The target was a glutaredoxin domain-containing protein from Acytosteliales.

Target sequence: MSNNNNNNINRPILQERSKHAVDLTNNYFPEVINEVEQNIKEHDVVVVGMAYNPFVKNIRKELTDAGVPFKYLEYGSYFSAWDKRLAIKMWSGYPTFPQVFKSGELLGGYDVASASIKDGSFKNSTPESSSK

Starting binder sequence: NNYTALEKAALKVLSSVKSEKVLDFLVKEFARIAKRQLREYLARHNATPEEKRQKARQVVQAAAIPLDLSIPSKEIDELVDALLKDFN

Co-folded model of the target and the binder:
């Protein structure tokens, strides 16, 4: 085991929660979470975002320009659906948009996804099926 | 122009927002949040220049989160420089 101090600060995810706390989070917009989960199962690349967000717009353009097929799911804007977006953040653990998924894994936001396009990672496991 | 240095830098970073109204909102809210946090920190601390810059980086990164902004790491230093320029 590496003993490199302060290279990786591993933030734990709280496991000791009351039934009430678990039930509240599990019941918070489950239909939204189900929709996202179904899409990441059905599509190799999924972008979850919101209207007017510049980095959501930017990553969609970069994926398109790179010829990478993707499914885009939009939940509101700066003026609506704050609750649905909160549910998504609670589920994914990621605090901003876009949230970019590749092969069912959350990669991250714009910075990570843009870098992954540039290094060719998105094309290494391109689906053989039609993307139309 | 009435934009501060931080607001000008934020306009550049957020330039793909097509709505002038939304862009103005995001730029001003981002700047307001970051400036408030740095001002409050400096009011409570006798910070060295290095400590001030470290805090400025933290507040720039933190101000992006409530606005759902995934700011590229390469842009953070430009925003920090601009924030510090707006403080004496």
């Amino acid at each position: 085991m590496s003993n490199n101090n302060n290279n990786n600060i591993n933030r734990p995810i709280l496991q000791e929660r009351s039934k009430h706390a678990v039930d509240l989070t599990n019941n918070y917009f489950p239909e939204v979470i189900n929709e996202v989960e179904q899409n990441i199962k059905e599509h190799d690349v999924v972008v979850v975002g919101m209207a007017y967000n510049p980095f959501v717009k930017n990553i969609r353009k970069e994926l398109t320009d790179a010829g990478v097929p993707f499914k885009y799911l939009e939940y509101g804007s700066y003026f609506s659906a704050w609750d649905k977006r909160l549910a998504i953040k609670m589920w994914s653990g990621y605090p901003t948009f876009p949230q970019v998924f590749k092969s069912g894994e959350l990669l991250g936001g714009y910075d990570v996804a843009s870098a992954s396009i540039k290094d060719g990672s998105f094309k290494n496991s391109t689906p053989e099926s039609s993307s139309k | 122009n009435n934009y501060t240095a931080l607001e000008k830098a934020a306009l550049k970073v957020l330039s793909s927002v097509k709505s002038e109204k939304v862009l103005d909102f995001l730029v001003k809210e981002f700047a307001r949040i970051a400036k408030r946090q740095l001002r409050e920190y400096l009011a409570r601390h006798n910070a060295t220049p290095e400590e001030k810059r470290q805090k400025a980086r933290q507040v720039v990164q933190a101000a992006a989160i409530p606005l759902d902004l995934s700011i590229p790491s390469k842009e953070i230093d430009e925003l920090v420089d601009a924030l510090l320029k707006d403080f004496n």

All structures and effects on binding described here were computed by structure prediction, and none was measured in a laboratory.

The first mutant combined L14M, S16E and P72E in the binder, and its predicted affinity was much lower than that of the starting design. Originally, L14 lay against target F55, P72 against target F55 and Y110, and S16 hydrogen-bonded to target N58 and the backbone of P54, with a backbone bond to K57. The mutant could not be placed reliably on the target. Glutamate may have been too long to replace the serine, or too polar for the aromatic surface under P72.

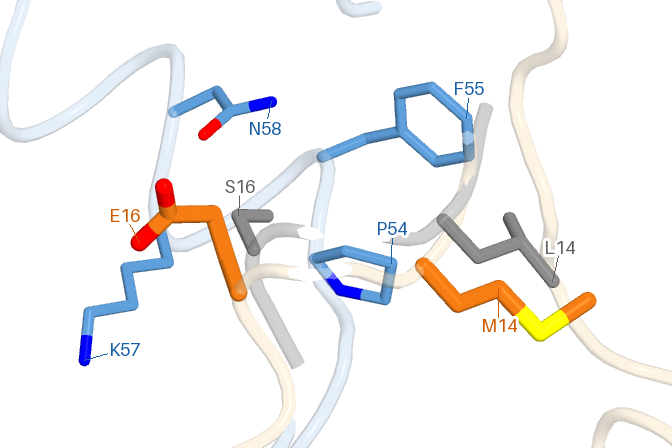
S16E and L14M near target P54, F55, K57 and N58, with old side chains in gray, new ones in orange and target residues in blue. The close-ups each come from a single predicted structure, whose polar contacts are dashed; the text goes by what most predictions agree on, which may be fewer bonds.

With V17F alone, the binder was predicted to bind far worse. V17, in the loop after the first helix, had rested on target P54. The phenylalanine variant yielded no dependable complex, suggesting that a large ring was hard to accommodate there without disturbing the fit.

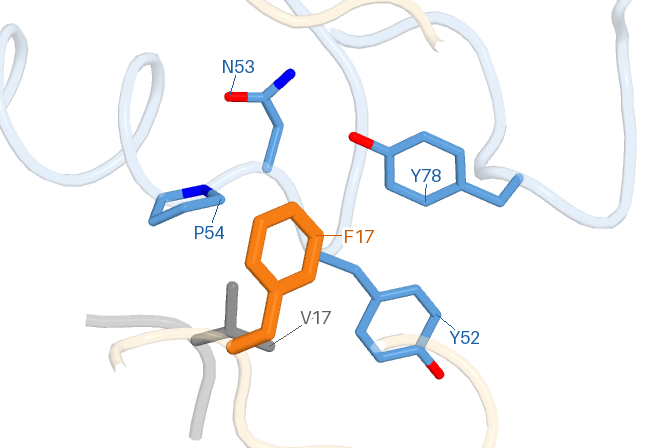
V17F with target Y52, N53, P54 and Y78.

Pairing L14A with L26F also gave a much lower predicted affinity. These leucines, in the first and second helices, had contacted target F55 and Y78, respectively. The mutant's position was uncertain, so lost cover over F55 could not be distinguished from possible crowding near Y78.

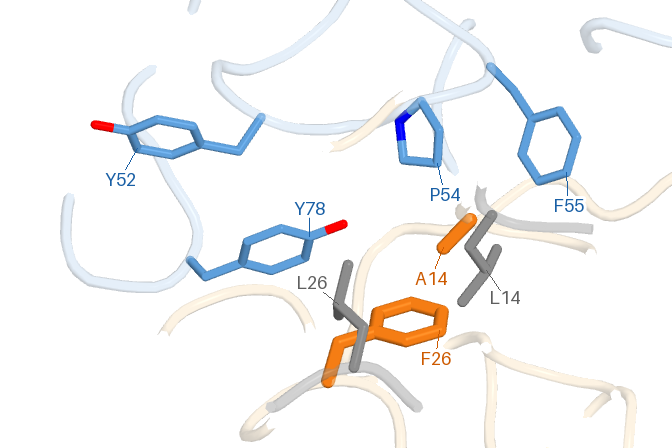
L14A and L26F with target Y52, P54, F55 and Y78.

The D68Y mutant was predicted to bind much worse. D68, in the loop between the third and fourth helices, had formed a salt bridge with target K89, touched M50 and F97, and hydrogen-bonded through its backbone to N53. No credible binding mode emerged with tyrosine, which removed the negative charge and added bulk at a site that appeared to suit a short acidic residue.

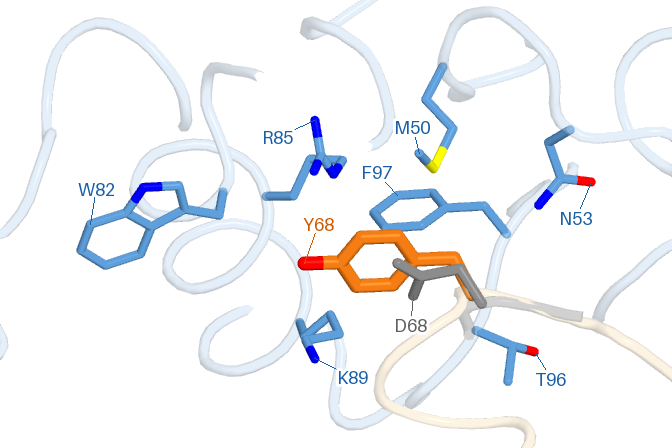
D68Y with target M50, N53, R85, K89 and F97.

For L14S, S16R and P72V together, predicted affinity was far lower, and the complex could not be modelled with confidence. Serine offered little nonpolar surface to target F55, arginine introduced a positive charge near target K57, and valine lacked the backbone restraint of proline. Any of these could have contributed.

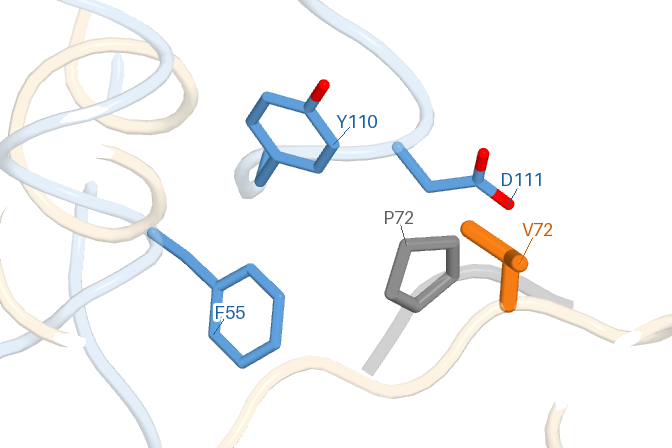
P72V, laid onto the earlier design's pose, with target F55, Y110 and D111.

The mutant carrying Y3K and L14F had a higher predicted affinity and became the working design. Position 3 made no consistent target contact with either side chain. F14 reached target P54 as well as F55, and binder F25 gained contact with target Y78, although the S16 backbone bond to target K57 and the I65 contact with target T96 were lost. Broader coverage of the P54 and F55 rings was the likelier explanation, but the mutations were not tested separately.

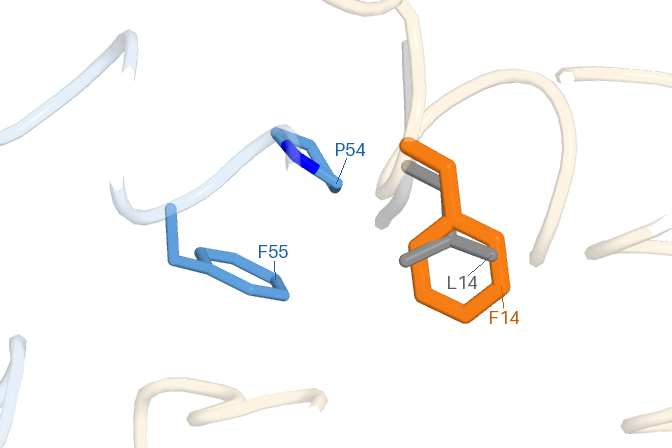
L14F with target P54 and F55.

Introducing S16F into this design made predicted affinity much lower. Phenylalanine spread across target P54, K57, N58 and K61, but gave up the serine's hydrogen bonds to N58 and the P54 backbone. A wider contact with this largely polar patch apparently did not compensate for those bonds.

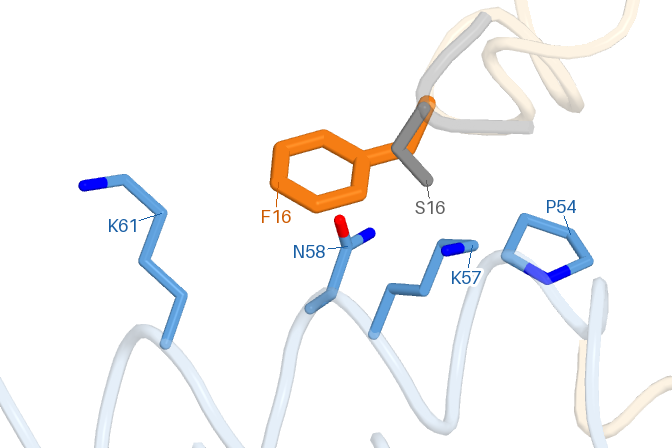
S16F with target P54, K57, N58 and K61.

A mutant with V13Q, F14V and S16R was predicted to bind far worse than the working design. Binder V13 had only grazed target F55, while F14 covered P54 and F55 and S16 supplied hydrogen bonds alongside. No trustworthy arrangement was obtained, perhaps because the nonpolar cover was reduced and the serine removed at the same time.

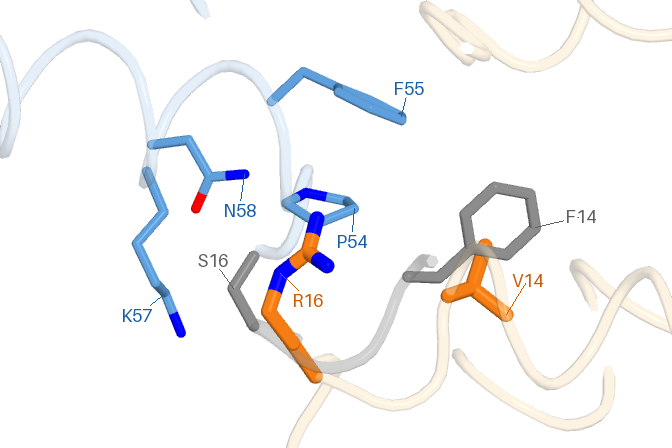
S16R and F14V with target P54, F55, K57 and N58.

Combining V13I with S16D likewise left predicted affinity much lower. I13 made fuller contact with target F55, and D16 formed a backbone hydrogen bond to target K57, but the bonds to P54 and N58 disappeared. Binder P72 and S73 gained interactions with target D111, while F25 lost target Y78. Unlike serine, a charged aspartate cannot donate a side-chain hydrogen bond to a backbone carbonyl, which may have mattered here.

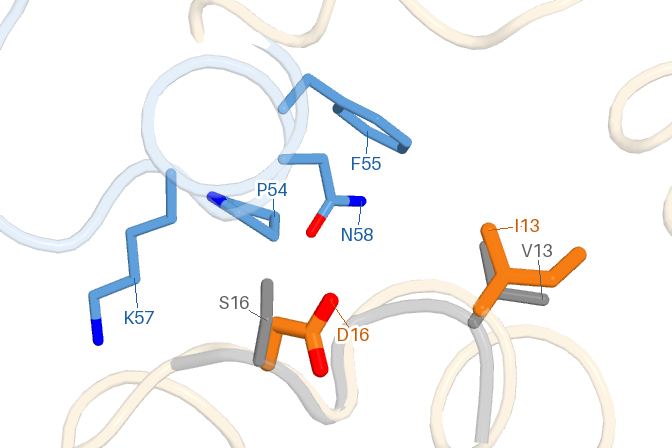
S16D and V13I with target P54, F55, K57 and N58.

With V17F, I71L and P72D, the binder was predicted to bind worse. It shifted on the target, and F17 reached target F55 and Y78 in addition to P54. Positions 71 and 72 no longer held the target, F14 left target F55, and S16 lost its hydrogen bonds. New contacts, including binder K21 with target F79 and I65 with target T96, seemed insufficient to offset this. The phenylalanine could thus be housed at position 17, but was seen there only in a displaced complex.

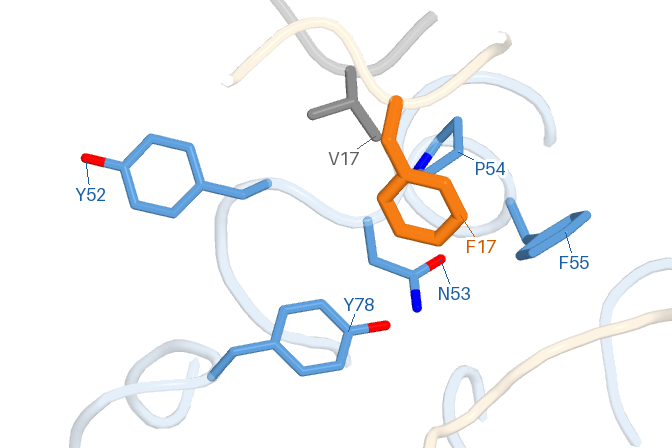
V17F with target Y52, N53, P54, F55 and Y78.

Predicted affinity was far lower for the combination of V13I, V17I and S70A. I13 lay against target F55 and I17 kept the contact with target P54. A70 lost the serine's hydrogen bond to the target Y110 backbone and only skimmed the surrounding residues. Elsewhere, S16 regained its backbone bond to target K57, and F25 lost target Y78. The missing bond at position 70 was a plausible cause, although these modest changes did not clearly explain so large a drop.

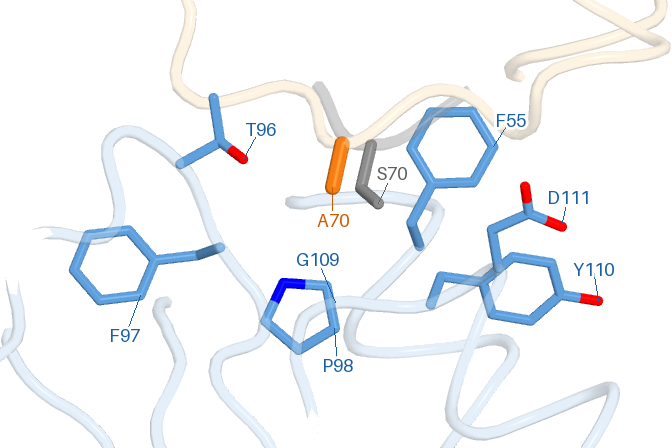
S70A with target F55, T96, F97, P98 and Y110.

The mutant bearing S16Y, L69M and S70E was predicted to bind better and became the new working design. Y16 traded the serine's hydrogen bonds for contact with target P54, K57, N58 and K61, while M69 covered target P54 and F55 as leucine had. E70 gave up the bond to target Y110, instead hydrogen-bonding to Y94 and touching T96. Binder V13 and I65 gained contact with target F55 and T96, respectively, and D68 formed a backbone-to-backbone bond with target F97, though F25 lost target Y78. Together these changes suggested better seating of the loop around D68.

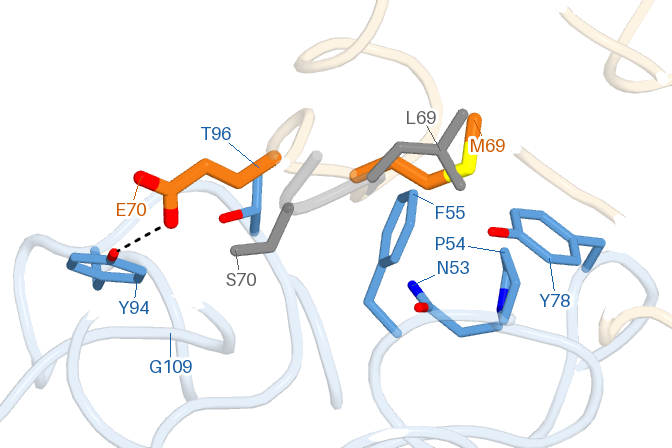
L69M and S70E with target P54, F55, Y94 and T96.

When V13N and E70V were introduced, predicted affinity was much lower. Asparagine put a polar group where valine had met target F55, and valine at position 70 could not hydrogen-bond to target Y94. With no reliable model of the complex, the two effects could not be separated.

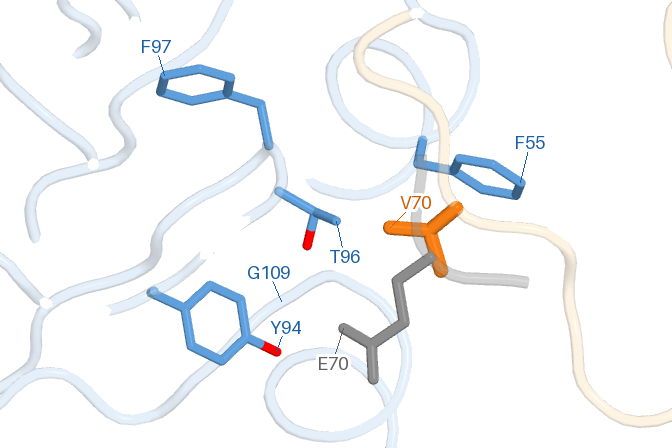
E70V with target F55, Y94, T96 and F97.

P72I on its own was predicted to bind far worse. The proline had sat against target F55 and Y110, just before the binder's fourth helix, and the mutant had no well-defined placement. Because isoleucine is also nonpolar, the result suggested that proline's compact ring or backbone restraint mattered more than hydrophobicity alone.

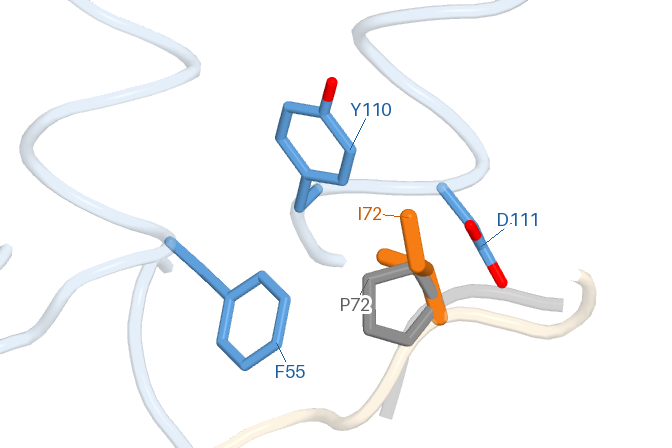
P72I with target F55, Y110 and D111.

Much lower predicted affinity also followed E70R with P72A. Arginine reversed the charge of the residue that had bonded to target Y94, and alanine removed the ring beside target F55 and Y110. The binding mode was unresolved, and proline loss could have contributed regardless of the charge change.

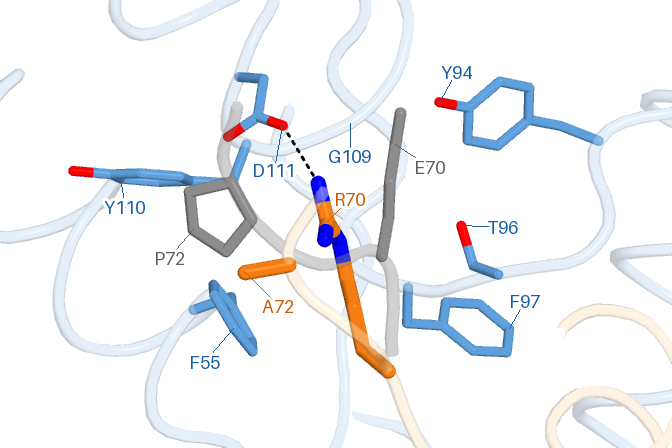
E70R and P72A with target F55, Y94, T96 and Y110.

The combination of L67Y, M69I and P72Y was predicted to bind much worse. L67 had hydrogen-bonded through its backbone to target Y78, while M69 and P72 both contacted target F55. No convincing complex was found. Two large rings and a side chain branched close to the backbone may have distorted this closely fitted loop.

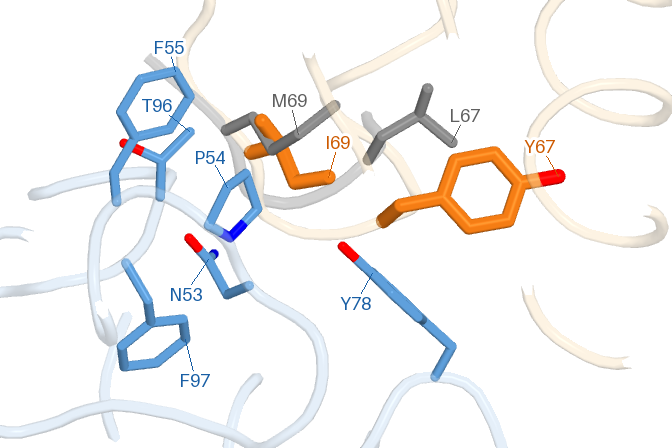
M69I and L67Y with target N53, P54, F55 and Y78.

Reverting position 16 with Y16S gave a higher predicted affinity, and this mutant became the working design. The tyrosine's broad contact from target P54 to K61 was replaced by the original hydrogen bonds to the P54 backbone and N58. Serine was therefore preferred over both aromatic residues tried here, and the earlier gain was attributable to L69M, S70E or both, despite the accompanying tyrosine.

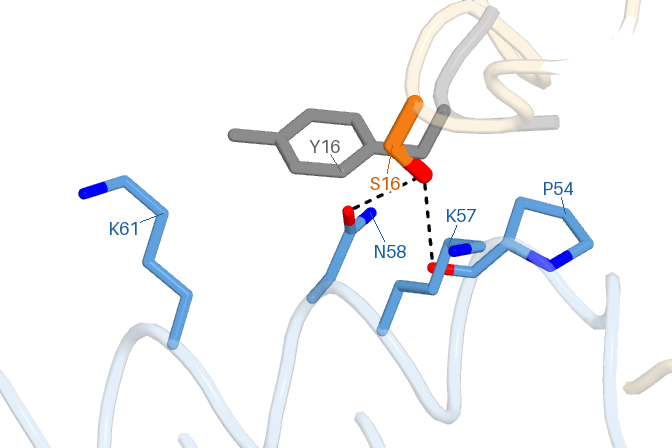
Y16S with target P54, K57, N58 and K61.

For P49S, M69L and E70P together, predicted affinity was far lower. Binder position 49 stayed clear of the target, and L69 retained contact with target P54 and F55. P70 touched target F55 and T96 but could not bond to Y94. D68 gained a hydrogen bond to the target F97 backbone but lost a salt bridge that the working design made with target R85. V13 also lost target F55, and F14 lost target P54. Proline may have reshaped the loop, although its effect was not isolated.

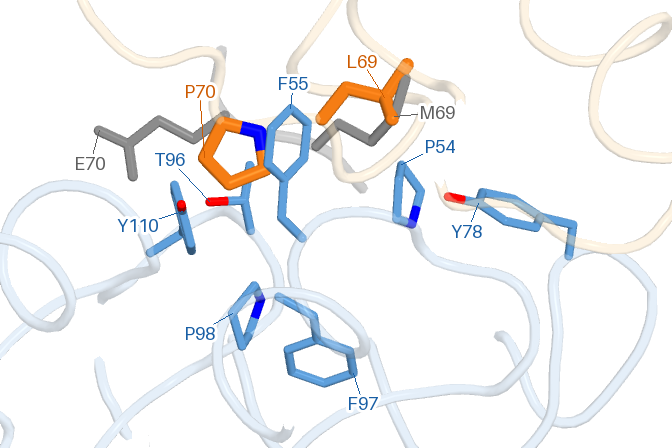
M69L and E70P with target P54, F55, T96 and F97.

The best design overall was thus the Y16S revertant, which carried Y3K, L14F, L69M and S70E relative to the start. Its interface was modelled with confidence, and it was predicted to bind far better than the starting design.

Final binder sequence: NNKTALEKAALKVFSSVKSEKVLDFLVKEFARIAKRQLREYLARHNATPEEKRQKARQVVQAAAIPLDMEIPSKEIDELVDALLKDFN

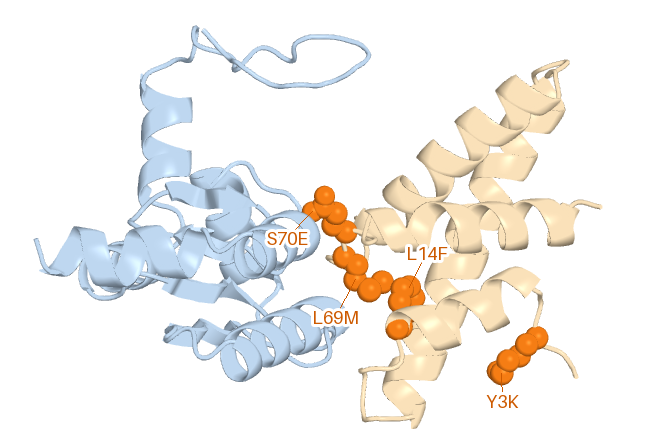
The final complex, with the target in pale blue, the binder in pale orange and side chains that differ from the start as orange spheres.

Overall, the predictions favored nonpolar cover over target P54 and F55, supplied by binder V13, F14, V17, M69, I71 and P72, with P72 also meeting target Y110. Around this patch they favored specific polar partners: serine at binder position 16 for target N58 and the P54 backbone, aspartate at 68 for target R85 and K89, and glutamate at 70 for target Y94. Support for F14, M69 and E70 came only from combined mutations. Binder S19, V22 and L26 met the target's aromatic Y52, F79 and Y78, and S73 bonded to target D111, but these preferences were little explored.

The changes most clearly disfavored by the predictions were aromatic residues at binder positions 16, 17 and 68, and isoleucine at 72. Every other mutant lacking P72 also fared worse, as did those with a small residue at 14 or no hydrogen-bonding side chain at 70, although all of these carried additional mutations.